# Fitting a minibinder to a bacterial iron chaperone

A tryptophan in a loop, beside a stretch of β-sheet, is the most distinctive residue of this site on an iron chaperone from the Terrabacteria group. The binder was a helical miniprotein of 69 residues. Every structure and outcome here came from modelling, and none was tested experimentally.

Target sequence: MAFYSEFLDQLDNQEHRMVLEKVLDWVSETYPQLGGKIAWKQPMFTDHGTFIIGFSVAKNNFAFTPESVTISKFETQIEKTGYTHTPNIVRVPFDAKIDYELIGKMIEFNIEDKKDYSNFFRK

Starting binder: NEEIERMIRETKERMKEYDRIFEKLIPKAKEAEESDDDSEAHLLLWEIAIIVMQALGSLLSFLKDLLNQ

Computed backbone of the complex, before any changes:
């Protein structure tokens, strides 16, 4: 089973669970080279032992972080979606349209930018 | 030597930036907890945890670079 199945099981709202499951399944299927691990009960996708993207959830949104460098690089595109963000995370309302293309671009940027990286997070 | 001094300075600047972020996040986490918004408090703690892990990683990277001098 997927490494994030217990993370999804803690969601009480079935519609929210379905939305987040689709997102996590999409990442896993589109980027099968990514590894998975759990930290603080939250899923992280990794590549060559480096952090690529992590997910969390609140009542009415899920959140993800691709690290601050990547949020900064894609800031204009994030704002066009209507998602809110800090320098450190992006929040996606469960009832919003999911921009898989944008999420994919962030993942792809991190995979390439960190391909020779040896530390888990950027400095 | 000059390289070590640069490494220390850059690491201090990164730690100051992390500290500024904590100063913004901790009051928000307290406010969520006081409002019994447990899911929001949990998400804010997750954001804080990611930043703590990044700061620890930055310190470990600094130590690694120092030992390779």
């Amino acid at each position: 089973m997927a490494f994030y199945s217990e993370f999804l099981d803690q969601l009480d709202n079935q519609e929210h669970r379905m939305v987040l499951e689709k997102v996590l399944d999409w990442v896993s299927e589109t980027y099968p080279q990514l590894g998975g691990k759990i930290a603080w009960k939250q899923p992280m996708f990794t590549d060559h032992g480096t952090f690529i993207i992590g997910f969390s959830v609140a009542k009415n949104n899920f959140a993800f972080t691709p690290e601050s460098v990547t949020i900064s690089k894609f800031e204009t595109q994030i704002e066009k979606t209507g998602y809110t963000h800090t320098p450190n995370i992006v929040r996606v309302p469960f009832d919003a349209k999911i921009d898989y293309e944008l999420i994919g671009k962030m993942i792809e940027f991190n995979i390439e930018d960190k391909k020779d990286y040896s530390n888990f997070f950027r400095k | 030597n000059e390289e070590i001094e640069r490494m220390i300075r850059e690491t201090k600047e990164r730690m100051k930036e992390y500290d500024r972020i904590f100063e913004k996040l901790i009051p928000k986490a307290k406010e969520a907890e006081e409002s019994d918004d447990d899911s929001e408090a949990h998400l804010l703690l997750w954001e804080i945890a990611i930043i703590v892990m990044q700061a620890l990683g930055s310190l470990l990277s600094f130590l690694k670079d120092l030992l390779n001098q």

At the start, the binder's third helix lay across the sheet, with its A49 and M53 against that tryptophan, the target's W40. Each step was compared with the reference, the best design up to that point.

## Step 1. Positions 54 and 64

Two mutations went into the third helix: Q to E at position 54 and K to E at position 64. Q54 had rested on the target's F121, while K64 only grazed its S118. All told, the variant was predicted to bind more strongly, and it became the reference.

E54 hydrogen-bonded to the target's S68, despite sitting near the like-charged E67, and E64 brushed its N119. The pose also shifted, bringing the binder's D19, F22 and E23 onto the target's W40. That added surface may explain the gain, but neither mutation could be credited alone.

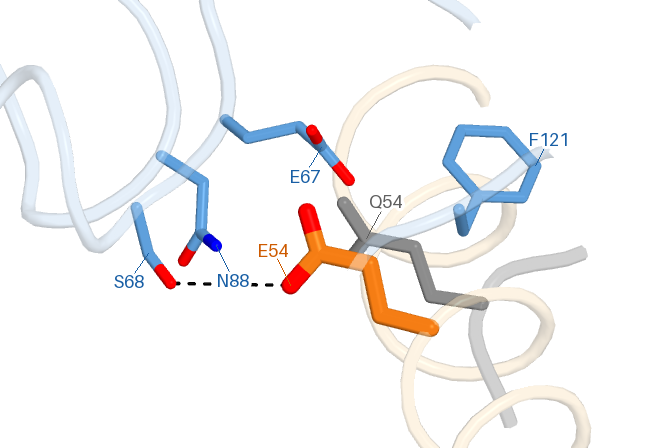
Q to E at position 54, with the old side chain in gray, the new in orange, and the target's E67, S68, N88 and F121 in blue. In every panel, a dashed line is a polar contact in that particular model; the text counts only contacts that most of the models share.

## Step 2. Position 26

The mutation was I to F at position 26, in the loop after the first helix, where isoleucine had leaned on the target's W40. Modelled binding was better, and F26 was carried forward.

Phenylalanine met the same tryptophan, and the binder's E33 reached the target's A58 and K59. A flat aromatic ring probably suited the indole better than a branched side chain.

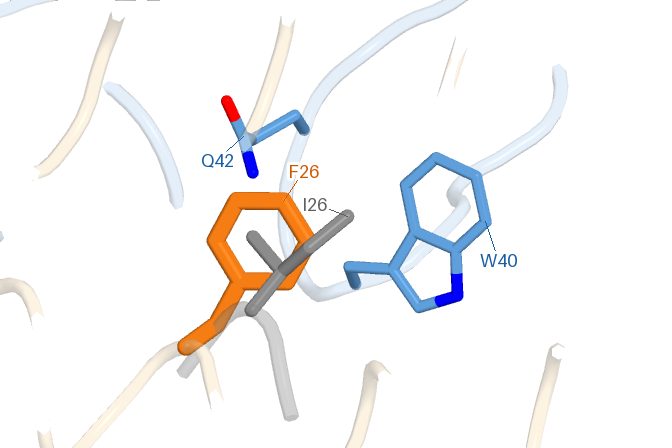
I to F at position 26, beside the target's W40 and Q42.

## Step 3. Position 64

Next came E to N at position 64, where glutamate had only skimmed the target's N119. The complex was predicted to hold about as tightly as the reference, so E64 stayed.

Asparagine found no lasting partner. This peripheral position apparently had little need of a negative charge.

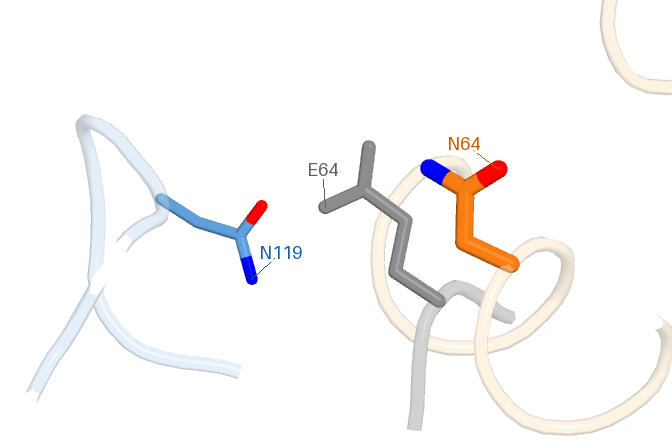
E to N at position 64, near the target's N119.

## Step 4. Positions 26 and 41

This step combined F to I at position 26 with A to F at position 41, in the third helix. F26 had lain against the target's W40, whereas A41 had no regular contact. Predicted affinity went down sharply, and both were discarded.

Neither new residue engaged the target steadily, and the binder's D19, F22 and E23 all left the target's W40. Losing that cluster was the likely cost, though the pairing hid each mutation's share.

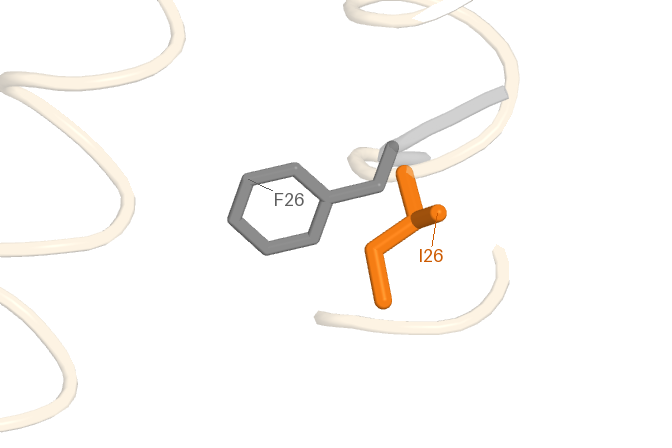
F to I at position 26, with the old binder laid onto the new pose and no target residue near enough to draw.

## Step 5. Position 23

The first helix received E to R at position 23, where glutamate had rested against the target's W40. Binding was predicted to get neither stronger nor weaker, and the reference stood.

Arginine scarcely reached the tryptophan, and the binder's S61 and D65 let go of the target's K123. Since reversing the charge mattered so little, charge alone was probably unimportant here.

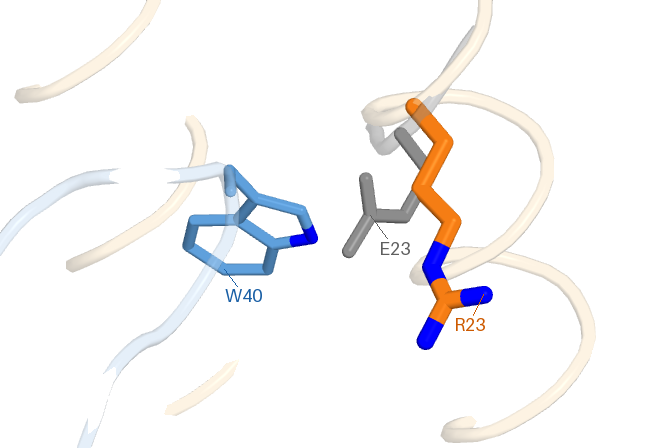
E to R at position 23, next to the target's W40.

## Step 6. Position 23

The same glutamate, lying against the target's W40, was shortened by E to D at position 23. Here binding was predicted to get better, and this variant became the reference.

D23 kept the packing and hydrogen-bonded to the backbone of the target's W40. The backbones of binder residues 23 and 26 bonded to the target's K41, and the binder's A29 settled against its F7 and Q10. The shorter side chain plausibly let the two chains approach more closely than glutamate or arginine had.

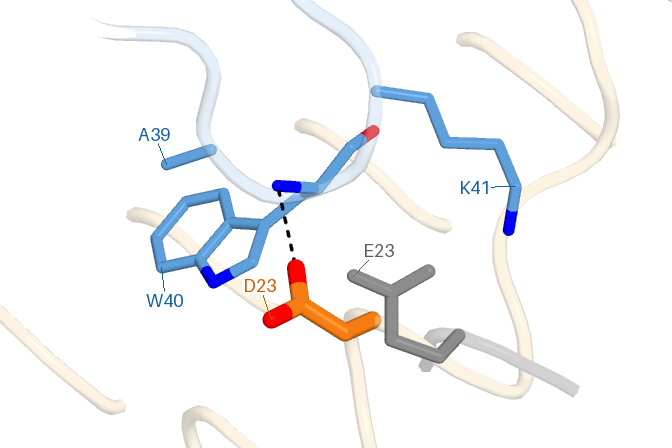
E to D at position 23, with the target's A39, W40 and K41.

## Step 7. Position 36

The mutation was D to L at position 36, at the start of the third helix, where aspartate had formed a salt bridge with the target's K59. Overall, the variant was expected to bind far more weakly, and D36 was kept.

Leucine made no steady contact, and the backbone bonds to the target's K41 disappeared. Aspartate often stabilizes the beginning of a helix, so local structure may have suffered along with the charge pair.

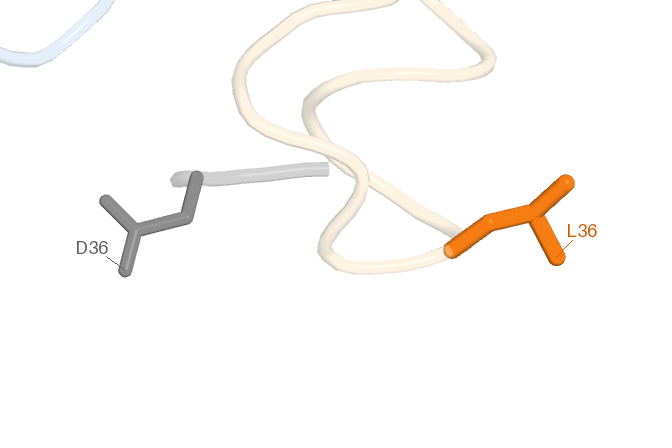
D to L at position 36, with the old binder laid onto the new pose and no target residue within drawing range.

## Step 8. Positions 19 and 49

D to Q at position 19, in the first helix, accompanied A to I at position 49, in the third. D19 had hydrogen-bonded to the target's W40, and A49 had packed against it. Computed binding was much worse, and neither was retained.

Both replacements touched the tryptophan, but the hydrogen bond was gone. That loss, crowding by isoleucine, or both could have been responsible.

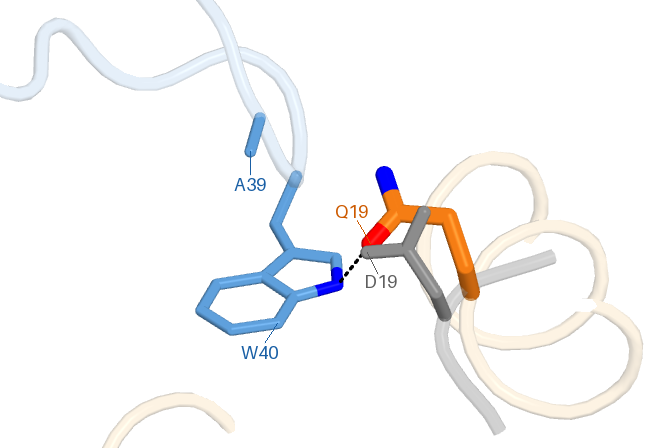
D to Q at position 19, beside the target's A39 and W40.

## Step 9. Position 27

The loop took P to Y at position 27, where proline had made glancing contact with the target's K41. This complex was predicted to hold less tightly than the reference, so proline remained.

Tyrosine touched that lysine just as lightly, while binder residues 23 and 26 lost their backbone bonds to it. Proline's rigidity had probably helped shape the loop.

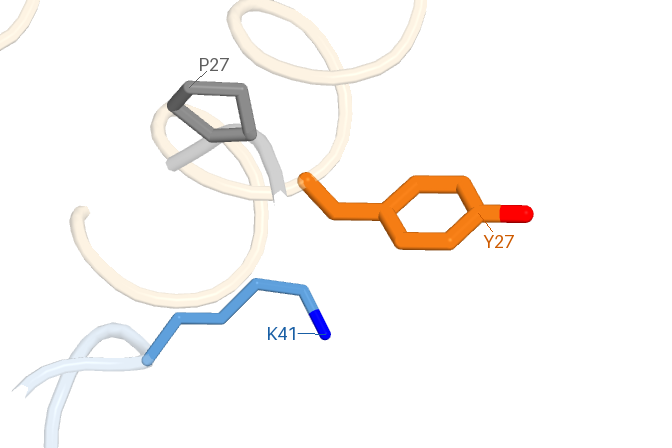
P to Y at position 27, near the target's K41, with the old binder laid onto the new pose.

## Step 10. Position 51

The third helix was given I to L at position 51, where isoleucine had packed against the target's N88. Predicted affinity stayed about the same, and I51 was left in place.

Leucine drew back from that asparagine, while the binder's E47 traded a hydrogen bond to the target's T86 for a backbone bond to its N88. The small gains and losses seemed to cancel.

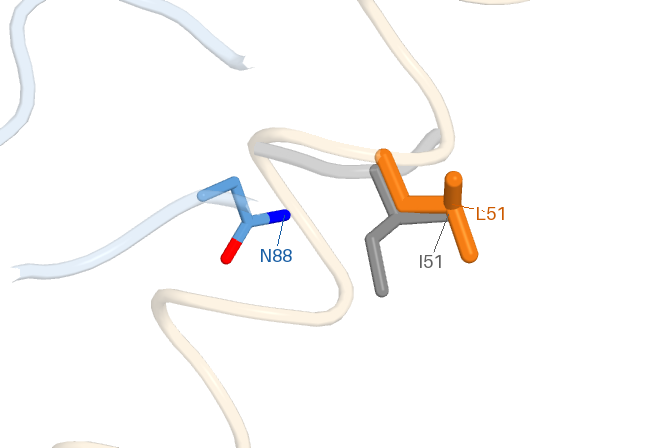
I to L at position 51, by the target's N88.

## Step 11. Positions 26 and 53

F to Y at position 26 was paired with M to V at position 53, in the third helix. F26 had contacted the target's W40 and K41, and M53 had bridged its W40 and F121. The predicted effect was that binding got much weaker, and the pair was dropped.

No reliable pose emerged, so contacts could not explain the result. Valine is shorter than methionine and less suited to a helix, but its contribution was not isolated.

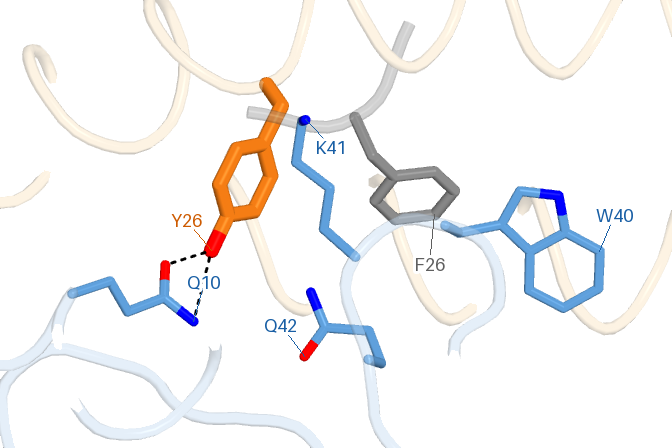
F to Y at position 26, with the target's Q10, W40, K41 and Q42.

## Step 12. Position 22

The mutation was F to I at position 22, in the first helix, where the ring had lain against the target's W40. In the model, binding got far worse, and F22 stayed.

Isoleucine still reached the tryptophan, but the binder's D23 lost its hydrogen bonds to the target's W40 and K41. The larger ring may have set the spacing those bonds needed.

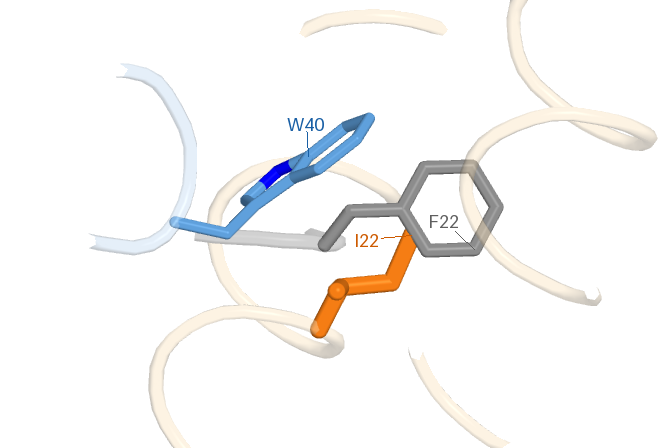
F to I at position 22, against the target's W40.

## Step 13. Position 46

The third helix received W to D at position 46. This tryptophan had covered the target's Q42, G54, F55, S56, A63, F64, T65 and I89. On the whole, the variant was predicted to bind much more weakly, and it was set aside.

The model could not place the binder with any certainty. A small, charged side chain presumably left that broad patch unfilled and was costly to bury.

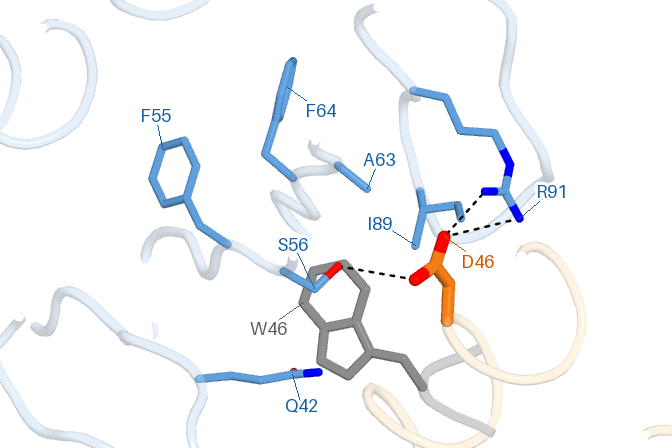
W to D at position 46, among the target's Q42, F55, S56, A63, F64, I89 and R91.

## Step 14. Position 26

F to Y at position 26 was now made alone, replacing the ring that packed on the target's W40 and bonded through its backbone to K41. Predicted binding was far worse, and phenylalanine was kept.

Tyrosine left the tryptophan to hydrogen-bond with the target's Q10 and lean on its K41, and the binder's D23 lost its hold too. The hydroxyl may have drawn the ring toward a polar partner. This mutation alone could have accounted for a large loss in step 11.

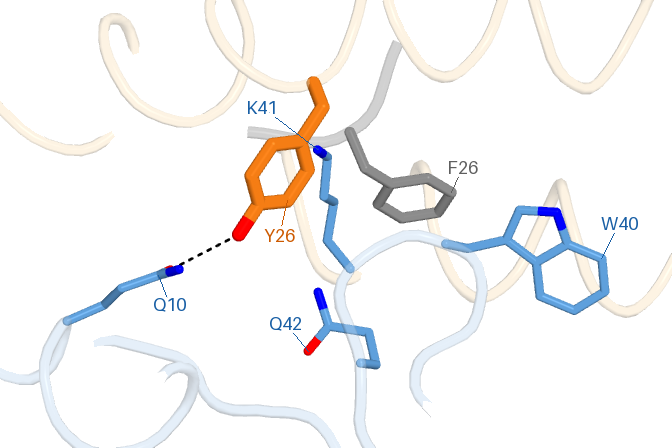
F to Y at position 26, shown with the target's Q10, W40, K41 and Q42.

## Step 15. Position 46

The mutation was W to T at position 46, again replacing the indole spread across the target's sheet. The modelled complex held much less tightly than the reference, and W46 remained.

Threonine hydrogen-bonded to the target's Q42 and touched its I89, but left most of the patch bare. Since this neutral residue also fared badly, lost bulk was probably the problem it shared with aspartate.

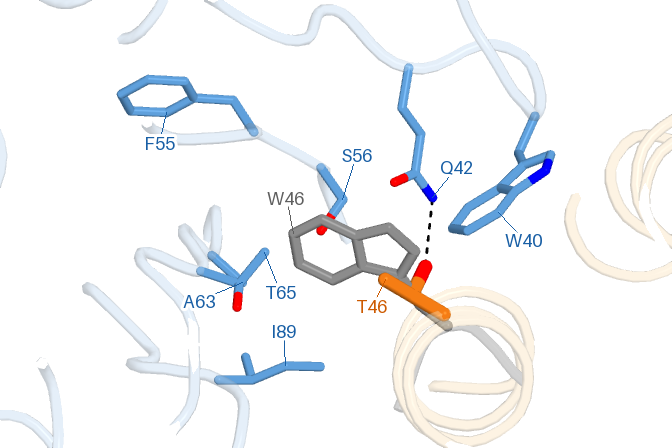
W to T at position 46, with the target's W40, Q42, F55, S56, A63, T65 and I89.

## Step 16. Position 26

F to I at position 26 was made by itself, removing the phenylalanine that engaged the target's W40 and K41. Predicted affinity fell steeply, and the reference was unchanged.

Isoleucine still touched the tryptophan, but the backbone bonds to the target's K41 were lost, as were the binder's A29 contacts with its F7 and Q10. Together with steps 2 and 14, this suggested a need for a ring without a polar tip.

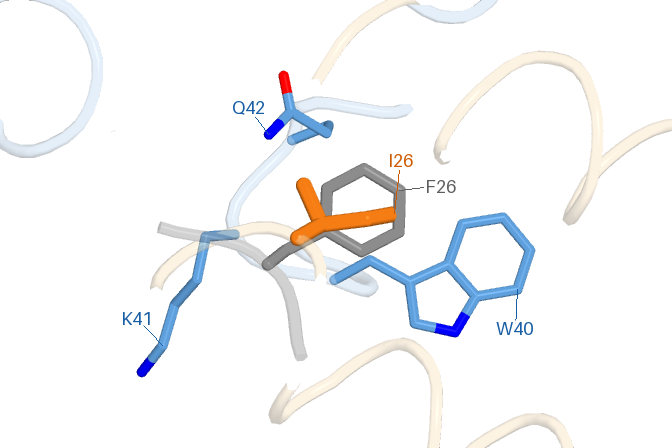
F to I at position 26, beside the target's W40, K41 and Q42.

## Step 17. Position 50

The third helix took I to F at position 50, where isoleucine had touched the target's T65 and N88. The expected effect was that binding got stronger, and F50 was adopted.

The ring kept the target's T65 and reached its W40, M44, F51 and F121, apparently filling a hydrophobic pocket that isoleucine had left open. The binder's W46 also gained a hydrogen bond to the target's Q42.

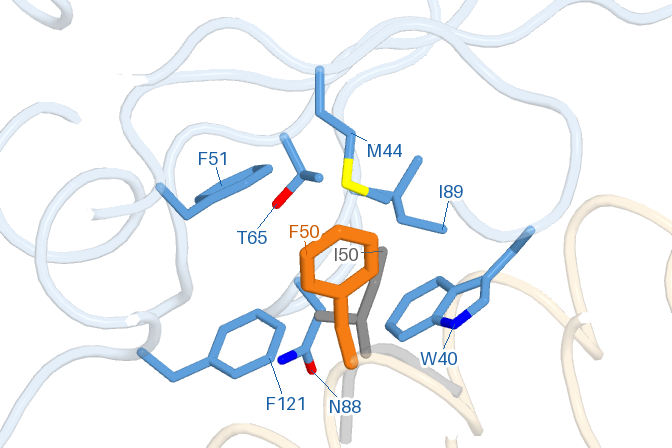
I to F at position 50, among the target's W40, M44, F51, T65, N88, I89 and F121.

## The final design

The best design came from step 17 and carried D23, F26, F50, E54 and E64. It was predicted to bind far better than the start, with a confidently modelled interface.

Final binder: NEEIERMIRETKERMKEYDRIFDKLFPKAKEAEESDDDSEAHLLLWEIAFIVMEALGSLLSFLEDLLNQ

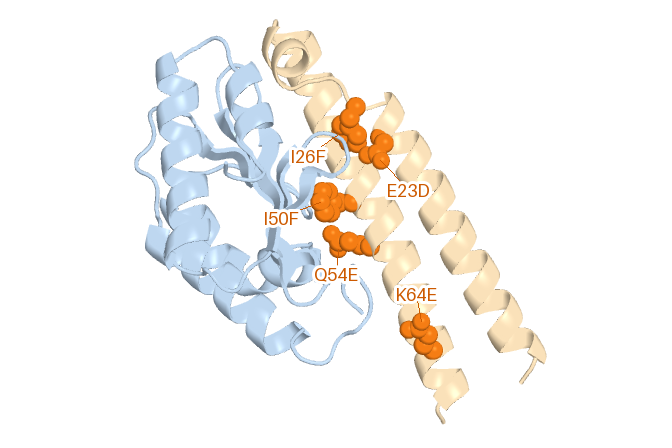
The whole final complex, with the target in pale blue, the binder in pale orange, and side chains that differ from the start as orange spheres.

## What this target wants

The predictions favored large aromatic side chains on the binder: W46 across the sheet, F50 in the adjoining hydrophobic pocket, and F22 and F26 against the target's W40. They also favored a short aspartate at binder position 23 and proline at 27, probably to support backbone bonds to the target's K41. D36 was worth keeping, although its salt bridge was not evident in the final model.

Support for the binder's D19, A49, M53 and E54 was less direct, since they changed only in pairs, while positions 51 and 64 tolerated the substitutions tried. The models argued against small polar residues at binder position 46, isoleucine at 22 or 26, tyrosine at 26 or 27, and leucine at 36.